# Nanobody design against a helical periplasmic protein

This site poses a problem of mixed chemistry. Its helices expose alanine, valine, methionine and tyrosine beside lysines and aspartates, so a binder must cover nonpolar surface without burying charges that have no partner. The target is a gammaproteobacterial periplasmic protein annotated as containing a protein prenylyltransferase domain.

Target sequence: MNYNKGKKDDAAYYFASVVKNYPKSPKAADAMYKVGVIMQDKGDTAKAKAVYQQVINKYPGTDGAKQAQKRLNAM

Starting nanobody (VHH): EVQLLESGGGEVQPGGSLRLSCAASGFSLSGAQLSWYRQAPGKQREWVSVIFAADFIVYAESVKGRFTISRDNAKNTLYLQMSSLRAEDTAVYYCTSEFFGSSGGSSGTEYWGQGTLVTVKP

In silico complex, binder last:
Amino acid sequence: MNYNKGKKDDAAYYFASVVKNYPKSPKAADAMYKVGVIMQDKGDTAKAKAVYQQVINKYPGTDGAKQAQKRLNAM
Amino acid sequence: EVQLLESGGGEVQPGGSLRLSCAASGFSLSGAQLSWYRQAPGKQREWVSVIFAADFIVYAESVKGRFTISRDNAKNTLYLQMSSLRAEDTAVYYCTSEFFGSSGGSSGTEYWGQGTLVTVKP
Repeated sequence: MNYNKGKKDDAAYYFASVVKNYPKSPKAADAMYKVGVIMQDKGDTAKAKAVYQQVINKYPGTDGAKQAQKRLNAM
Repeated sequence: EVQLLESGGGEVQPGGSLRLSCAASGFSLSGAQLSWYRQAPGKQREWVSVIFAADFIVYAESVKGRFTISRDNAKNTLYLQMSSLRAEDTAVYYCTSEFFGSSGGSSGTEYWGQGTLVTVKP
């Protein structure tokens, strides 16, 4: 994974597109979780928390939702 | 020169509605990550909503169901439709933008407006 701030922004764009194009796929849960991680890594804590909560709400029972919950608990 | 200019703030009664606008000049909003933030007197700045490229939208819990973020690419303008306003929504509201990928700006560059005041009367 590229840790450059610009590369993280590019990845967030691509993951957001996955969510839009495949909103009911388990891959959308994983992609939305990864957007949250990117926001958290950038220091956008409020955005990250909200993205994680949306993963949990929209994709309950998925691995993405479980990971999002763990992130929220540690915040 | 890149500018974001917020407008539409004002005084409203509790339960009222306002629509904020954020007009962009010097760049295209298409492909950008766009956010609203607010700062109440004596408080830290608080994130309100974000719209990612491809219209993936997330709201802060405190405004979910009451606020709607949207974008009009033809007018190069970001909006925040606020309804069911409460006293705790009183704040200066700011829009921001960040560019991603091939959207015409440097990734990670962040632009901010000067803000527009929303006052919800007690």

Numbering is sequential along each chain and follows no antibody scheme. All structures and binding effects here are computed, not measured. Each candidate is compared with the parent sequence, the best design so far, and its mutations carry forward only where stated.

## CDR2 and the CDR3 loop

Swapping in A53V is predicted to leave an equally good binder. This CDR2 side chain rests against target Tyr13 as either alanine or valine, and the extra methyl groups find no new partner.

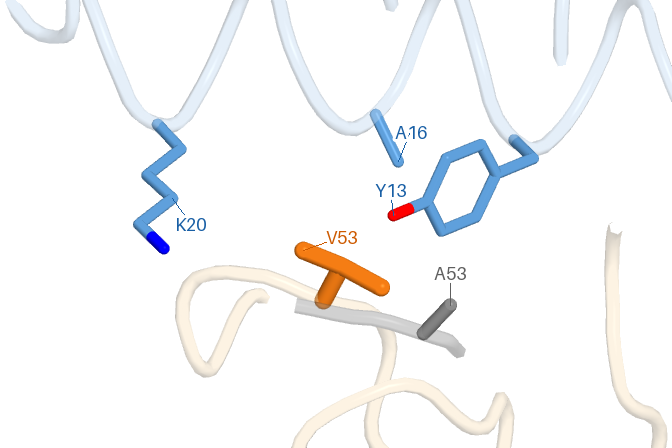
A53V, with the old side chain gray, the new one orange, and target Tyr13, Ala16 and Lys20 blue. These views use one predicted model apiece and draw its polar contacts as dashes; only those that persist from model to model count as bonds in the text.

The A53M candidate gives a predicted affinity gain and becomes the parent sequence. Methionine keeps the contact with target Tyr13 and extends to Ala16 and Lys20, probably because its long, flexible chain can follow the helix surface.

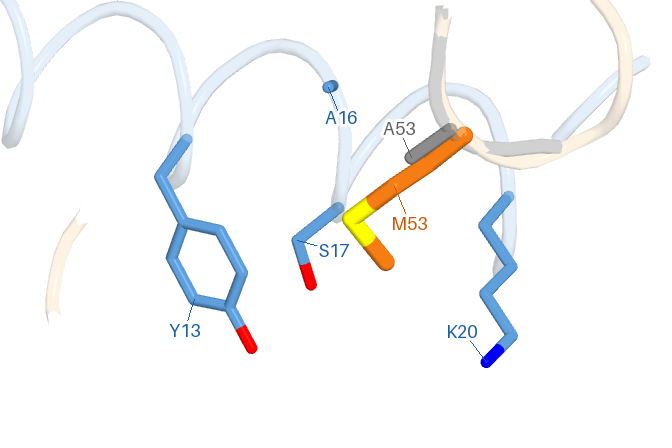
A53M near target Tyr13, Ala16 and Lys20, with the old binder laid onto the new pose.

After S107H, the nanobody is expected to bind as before. In CDR3, Ser107 hydrogen-bonds to target Asp10, whereas histidine only grazes target Ile38 and Lys42. That hydrogen bond seems dispensable.

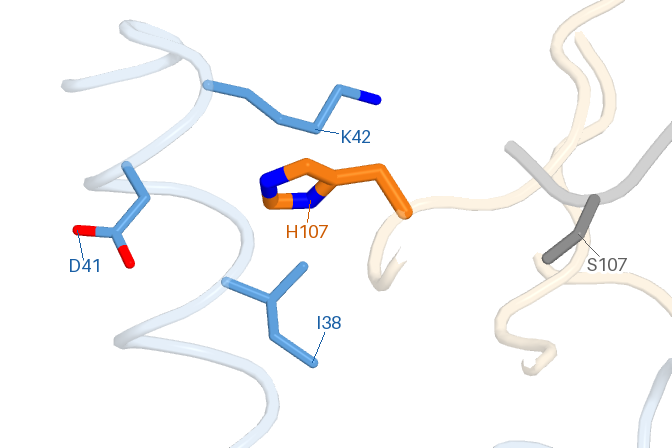
S107H near target Ile38, Asp41 and Lys42, overlaid in the new pose.

F56L appears to have no effect on modelled binding. The CDR2 ring lies against target Met32, Gln54 and Lys58, while leucine, in a shifted pose, meets Ala16, Val19 and Val35. Binder Ala54 gains contacts as Val58 and Phe100 lose some, so the changes may cancel.

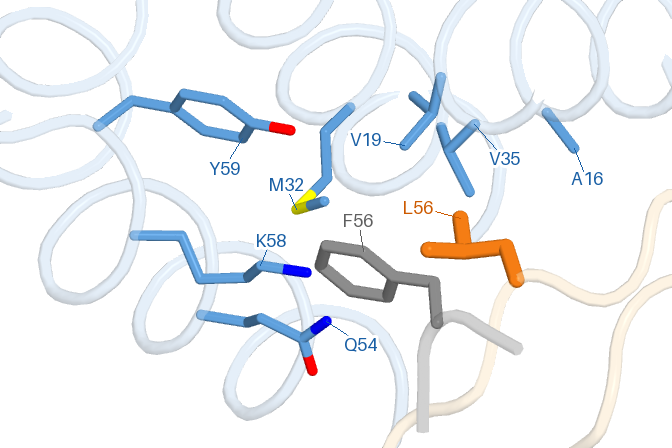
F56L among target Ala16, Val19, Met32, Val35, Gln54 and Lys58.

## The three loops around target Ala12 and Tyr13

In summary, G31W+Q33W is a neutral change in predicted affinity. Both CDR1 positions go from glancing contact to packing, Trp31 on target Tyr13 and Trp33 on target Ala12, Val35 and Met39. Binder Met53 trades target Tyr13 for Val19, and binder Ala54 leaves target Lys20, perhaps offsetting the added packing.

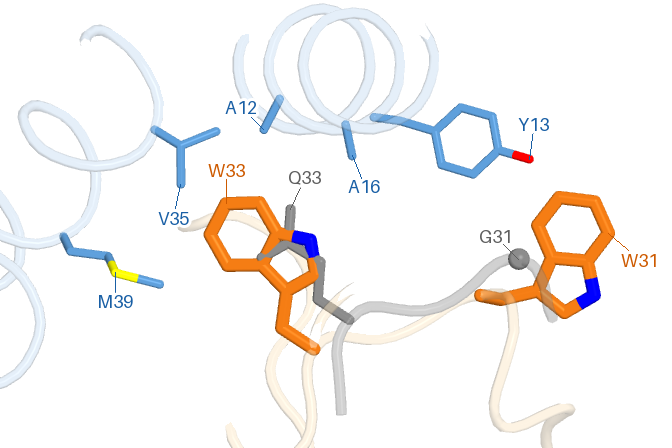
G31W+Q33W beside target Ala12, Tyr13, Val35 and Met39.

Swapping in F52N+F56N+F100W is predicted to leave a far weaker binder. In the parent sequence, Phe52 covers target Met32, Val35 and Val51, Phe56 also meets target Met32, and Phe100 touches target Ala12. The candidate cannot be placed reliably. Replacing two CDR2 rings with small polar amides is a plausible cause, although the mutations are not separated.

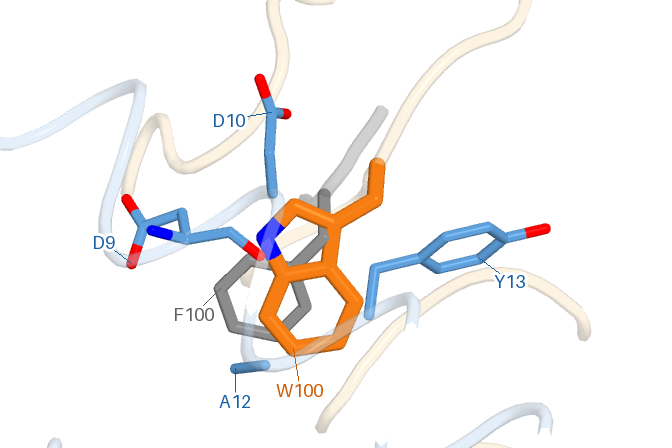
F100W near target Asp9, Asp10, Ala12 and Tyr13, with the candidate laid onto the earlier pose.

For F100L+S107T, the prediction is affinity parity. Leucine gives up the ring's contact with target Ala12 and finds no lasting replacement, while threonine exchanges the hydrogen bond to target Asp10 for a brush with Asp9. Neither CDR3 interaction looks essential.

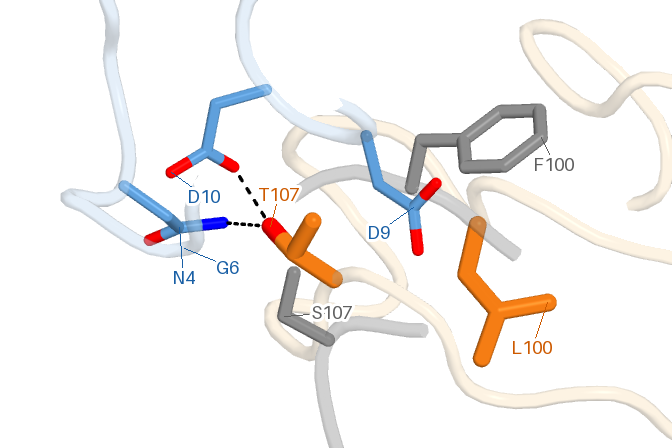
F100L+S107T near target Asn4, Gly6, Asp9 and Asp10, overlaid in the new pose.

After G31R, binding is expected to stay about the same. Arginine, like glycine, only skims target Tyr13. The pose moves, bringing binder Phe56 onto target Val51 and binder Ser107 into a hydrogen bond with target Asp9, but also placing binder Glu98 near the like-charged target Asp44.

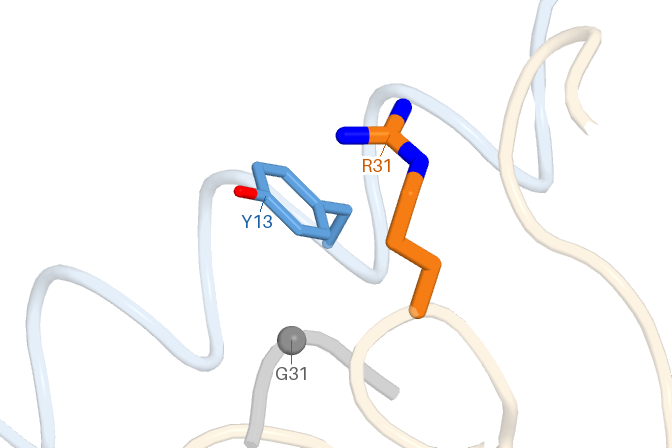
G31R beside target Tyr13.

M53G+T109K+E110T appears to improve modelled binding, and all three mutations enter the parent sequence. The pose shifts, and Gly53 retains only a light touch on target Ala16 where methionine covered Tyr13, Ala16 and Lys20. In CDR3, neither Lys109 nor Thr110 holds a steady contact, and Glu110 had only grazed target Lys42. These contacts do not explain the gain, and no single mutation can be credited.

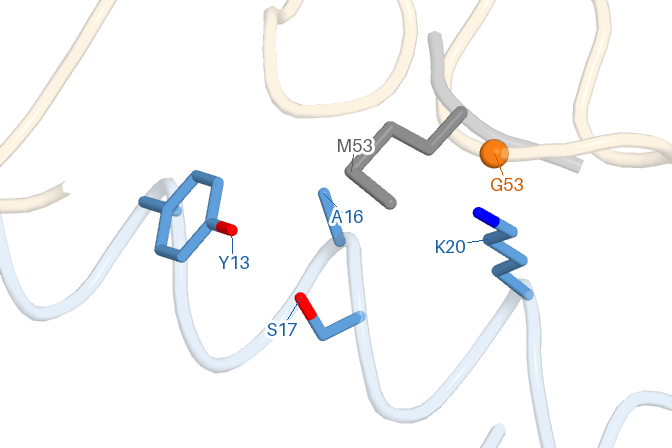
M53G beside target Tyr13, Ala16, Ser17 and Lys20.

The computed verdict on G53D+S102N is a neutral change. Asp53 reaches target Lys20, and Asn102 brushes target Asp10 where serine had no stable partner. As the pose adjusts, binder Phe56 moves from target Gln54 to Val35, and framework Tyr37 loses a hydrogen bond to target Asp44.

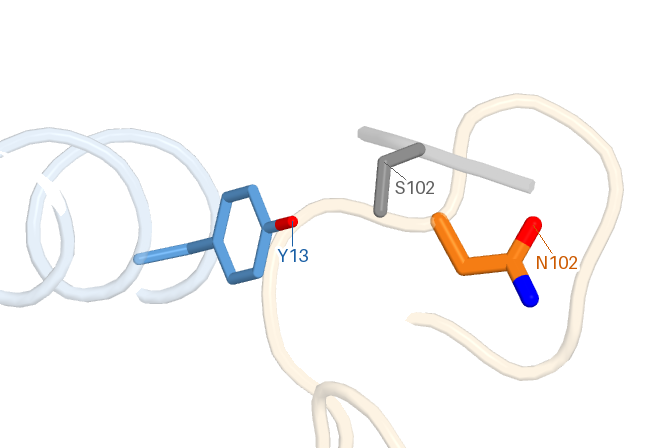
S102N shown with target Tyr13.

## CDR1 and the charged edges of the site

Swapping in G31R+Q33E is predicted to make a far stronger binder, which becomes the parent sequence. Arg31 still hardly meets target Tyr13. Glu33, however, replaces glutamine's faint contacts with salt bridges to target Lys42 and Lys47, despite the nearby Asp44.

In the shifted pose, binder Phe52 gains target Met39 and binder Phe56 gains target Ala16 and Val35, while binder Tyr37 and Val50 lose contacts with the charged patch. G31R alone is neutral in an earlier parent sequence, so charge pairing at position 33 and the accompanying repacking are the likelier cause, though Q33E is not tested alone.

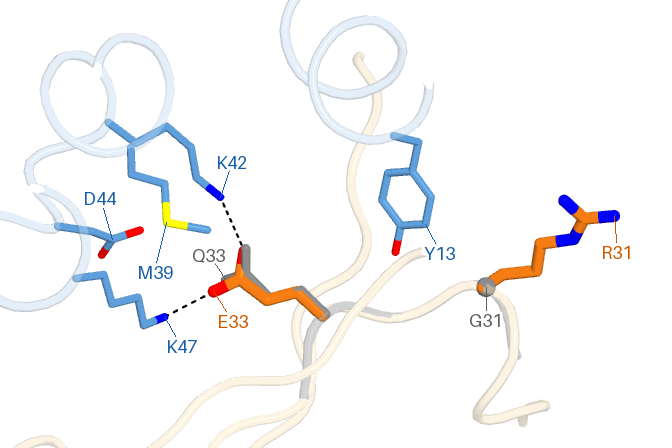
G31R+Q33E near target Tyr13, Lys42, Asp44 and Lys47, overlaid in the new pose.

The G101R candidate comes out level in predicted affinity. Arginine adds packing against target Asp9, but the hydrogen bond to that residue comes from the CDR3 backbone, which either amino acid supplies.

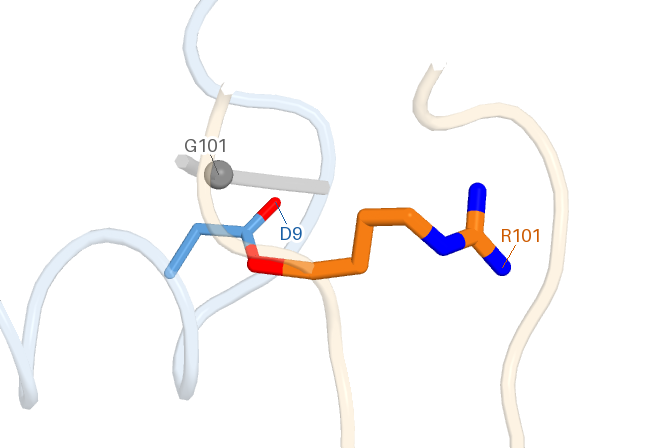
G101R beside target Asp9, overlaid in the new pose.

After G53S, the nanobody is expected to bind more loosely. Glycine's slight contact with target Tyr13 gives way to equally slight ones with Ala16 and Lys20, and binder Phe52 loses its packing on target Ala12. In this parent sequence, even a small side chain may disturb the neighbouring ring.

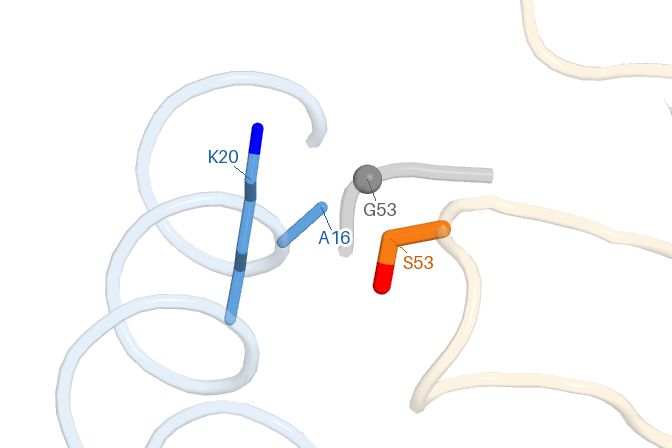
G53S near target Ala16 and Lys20, overlaid in the new pose.

F100V+S102G appears to leave computed binding unchanged. Valine keeps the contact with target Asp9 and trades Lys42 for Tyr13, while Gly102 merely brushes target Asp10. Position 100 does not seem to need a ring.

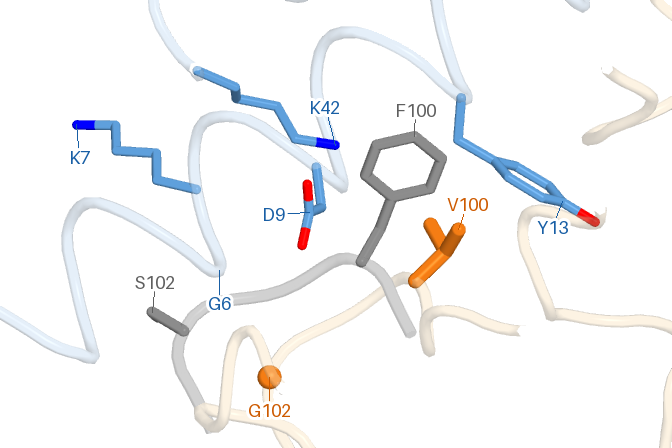
F100V+S102G near target Asp9, Tyr13 and Lys42.

Overall, A54E+S102R is predicted to be neutral. Glu54 lies against target Lys20 as alanine does, forming no salt bridge despite the opposite charges. Binder position 102 has no steady partner before or after.

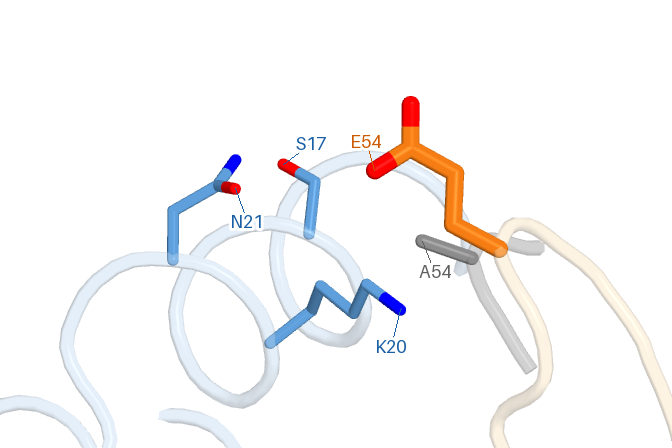
A54E near target Ser17, Lys20 and Asn21.

## CDR2 and its neighbours between the helices

Swapping in F52Y is predicted to leave a much weaker binder. Phe52 spans target Ala12, Tyr13, Ala16, Val35 and Met39. Tyrosine hydrogen-bonds to the target backbone at Asp9 and Tyr13 but loses Val35 and Met39. Burying a hydroxyl costs its bonds to water, and the new bonds probably fail to repay both that and the lost packing.

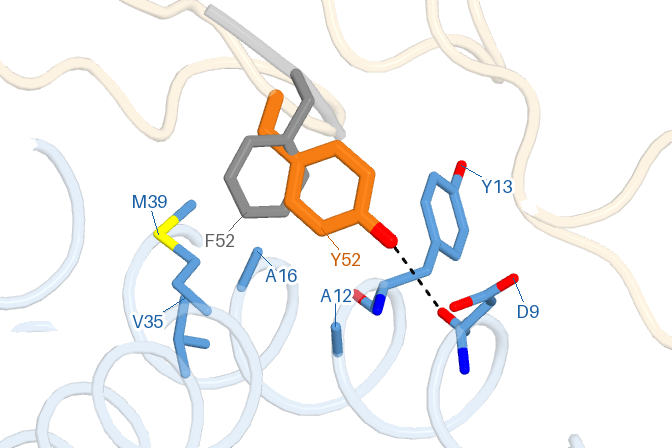
F52Y among target Asp9, Ala12, Tyr13, Ala16, Val35 and Met39.

F52Y+I57L+F100L brings a large predicted affinity loss. Of the phenylalanine's target partners, Tyr52 keeps only Met39. Leu57 gains a backbone hydrogen bond to target Gln54, and Leu100 lies on target Asp9 and Tyr13. F52Y is the likely cause, given its effect alone.

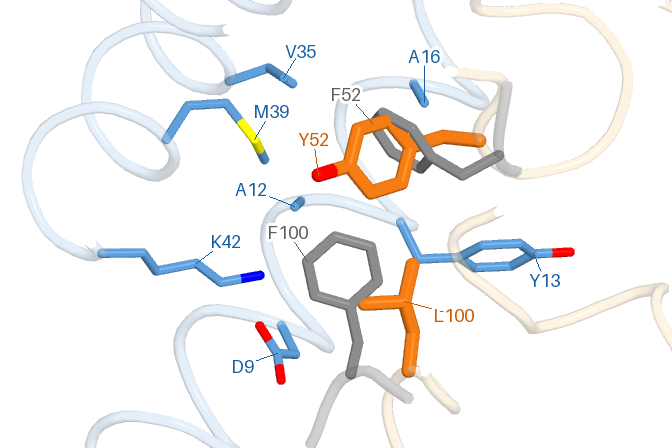
F52Y+F100L near target Asp9, Tyr13, Val35, Met39 and Lys42.

After E33K+A54N+G101Y, the nanobody is expected to bind about as well as before. Lys33 gives up the bridges to target Lys42 and Lys47 and pairs with Asp44, still close to Lys42. Asn54 leaves target Lys20 to hydrogen-bond with Ser17 and the Tyr13 backbone, and Tyr101 bonds to target Asp10 in place of Asp9. Binder Phe52 and Phe56 each lose some packing. The mixed patch may accept either charge, or the other mutations may compensate.

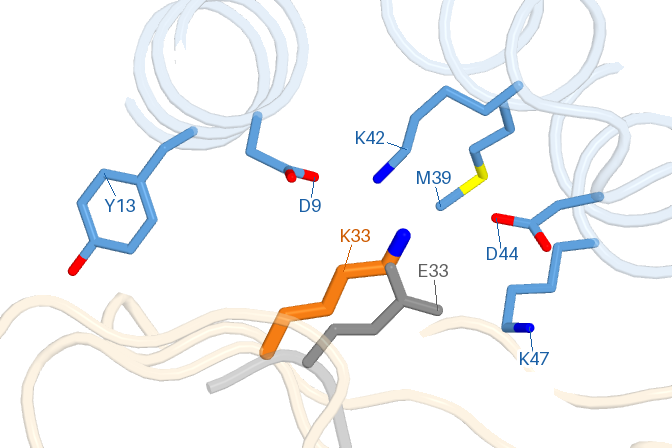
E33K near target Met39, Lys42, Asp44 and Lys47.

A32M+G53I appears to impair modelled binding severely. Met32 in the binder's CDR1 loses alanine's faint contact with target Tyr13. Ile53 presses on target Tyr13 and Ala16, the pose shifts, and binder Phe52 and Phe56 lose target Ala12 and Ala16, respectively. As with G53S, position 53 may be displacing a ring, although A32M could contribute.

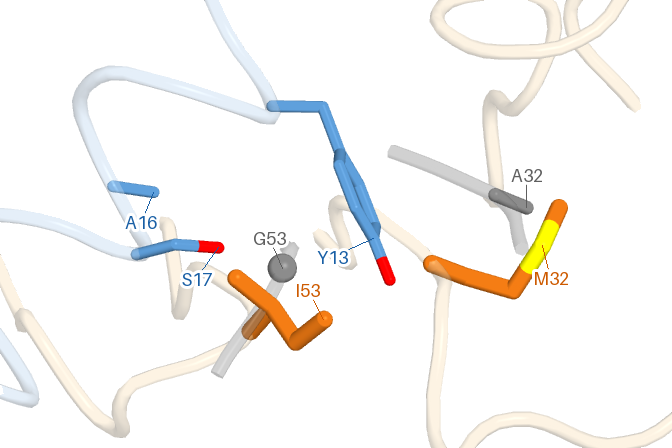
A32M+G53I near target Tyr13, Ala16 and Ser17.

## The whole interface

The best design carries G31R+Q33E+A53G+T109K+E110T relative to the start. It is predicted to bind far better than the starting nanobody, with moderate confidence in the modelled interface.

Final sequence: EVQLLESGGGEVQPGGSLRLSCAASGFSLSRAELSWYRQAPGKQREWVSVIFGADFIVYAESVKGRFTISRDNAKNTLYLQMSSLRAEDTAVYYCTSEFFGSSGGSSGKTYWGQGTLVTVKP

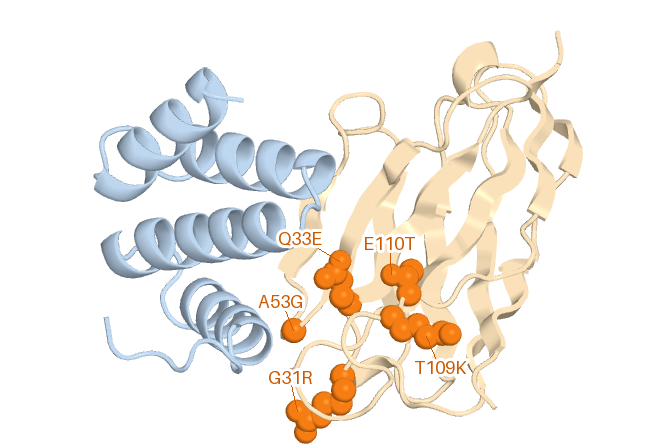
The final complex, with the target pale blue, the binder pale orange and side chains that differ from the start as orange spheres.

The predictions favor a nonpolar centre built on binder Phe52, which bridges target Ala12, Tyr13 and Ala16 to Val35 and Met39. Binder Phe56 extends this surface, with leucine tolerated in an earlier parent sequence. Binder Trp47 and Val58, neither of them varied, cover the region around target Ala50.

Beside this centre, they favor a charged residue with a partner at binder position 33, with Glu33 pairing to target Lys42 and Lys47. Binder Ser35 and Glu98 also engage these lysines. Glycine is preferred at binder position 53 in the final setting, although larger residues suit earlier ones, while CDR3 positions 100, 101, 102 and 107 tolerate varied side chains.

The predictions argue against polar groups at binder position 52, even a single hydroxyl, and against neighbouring bulk that pulls the CDR2 rings off the helices.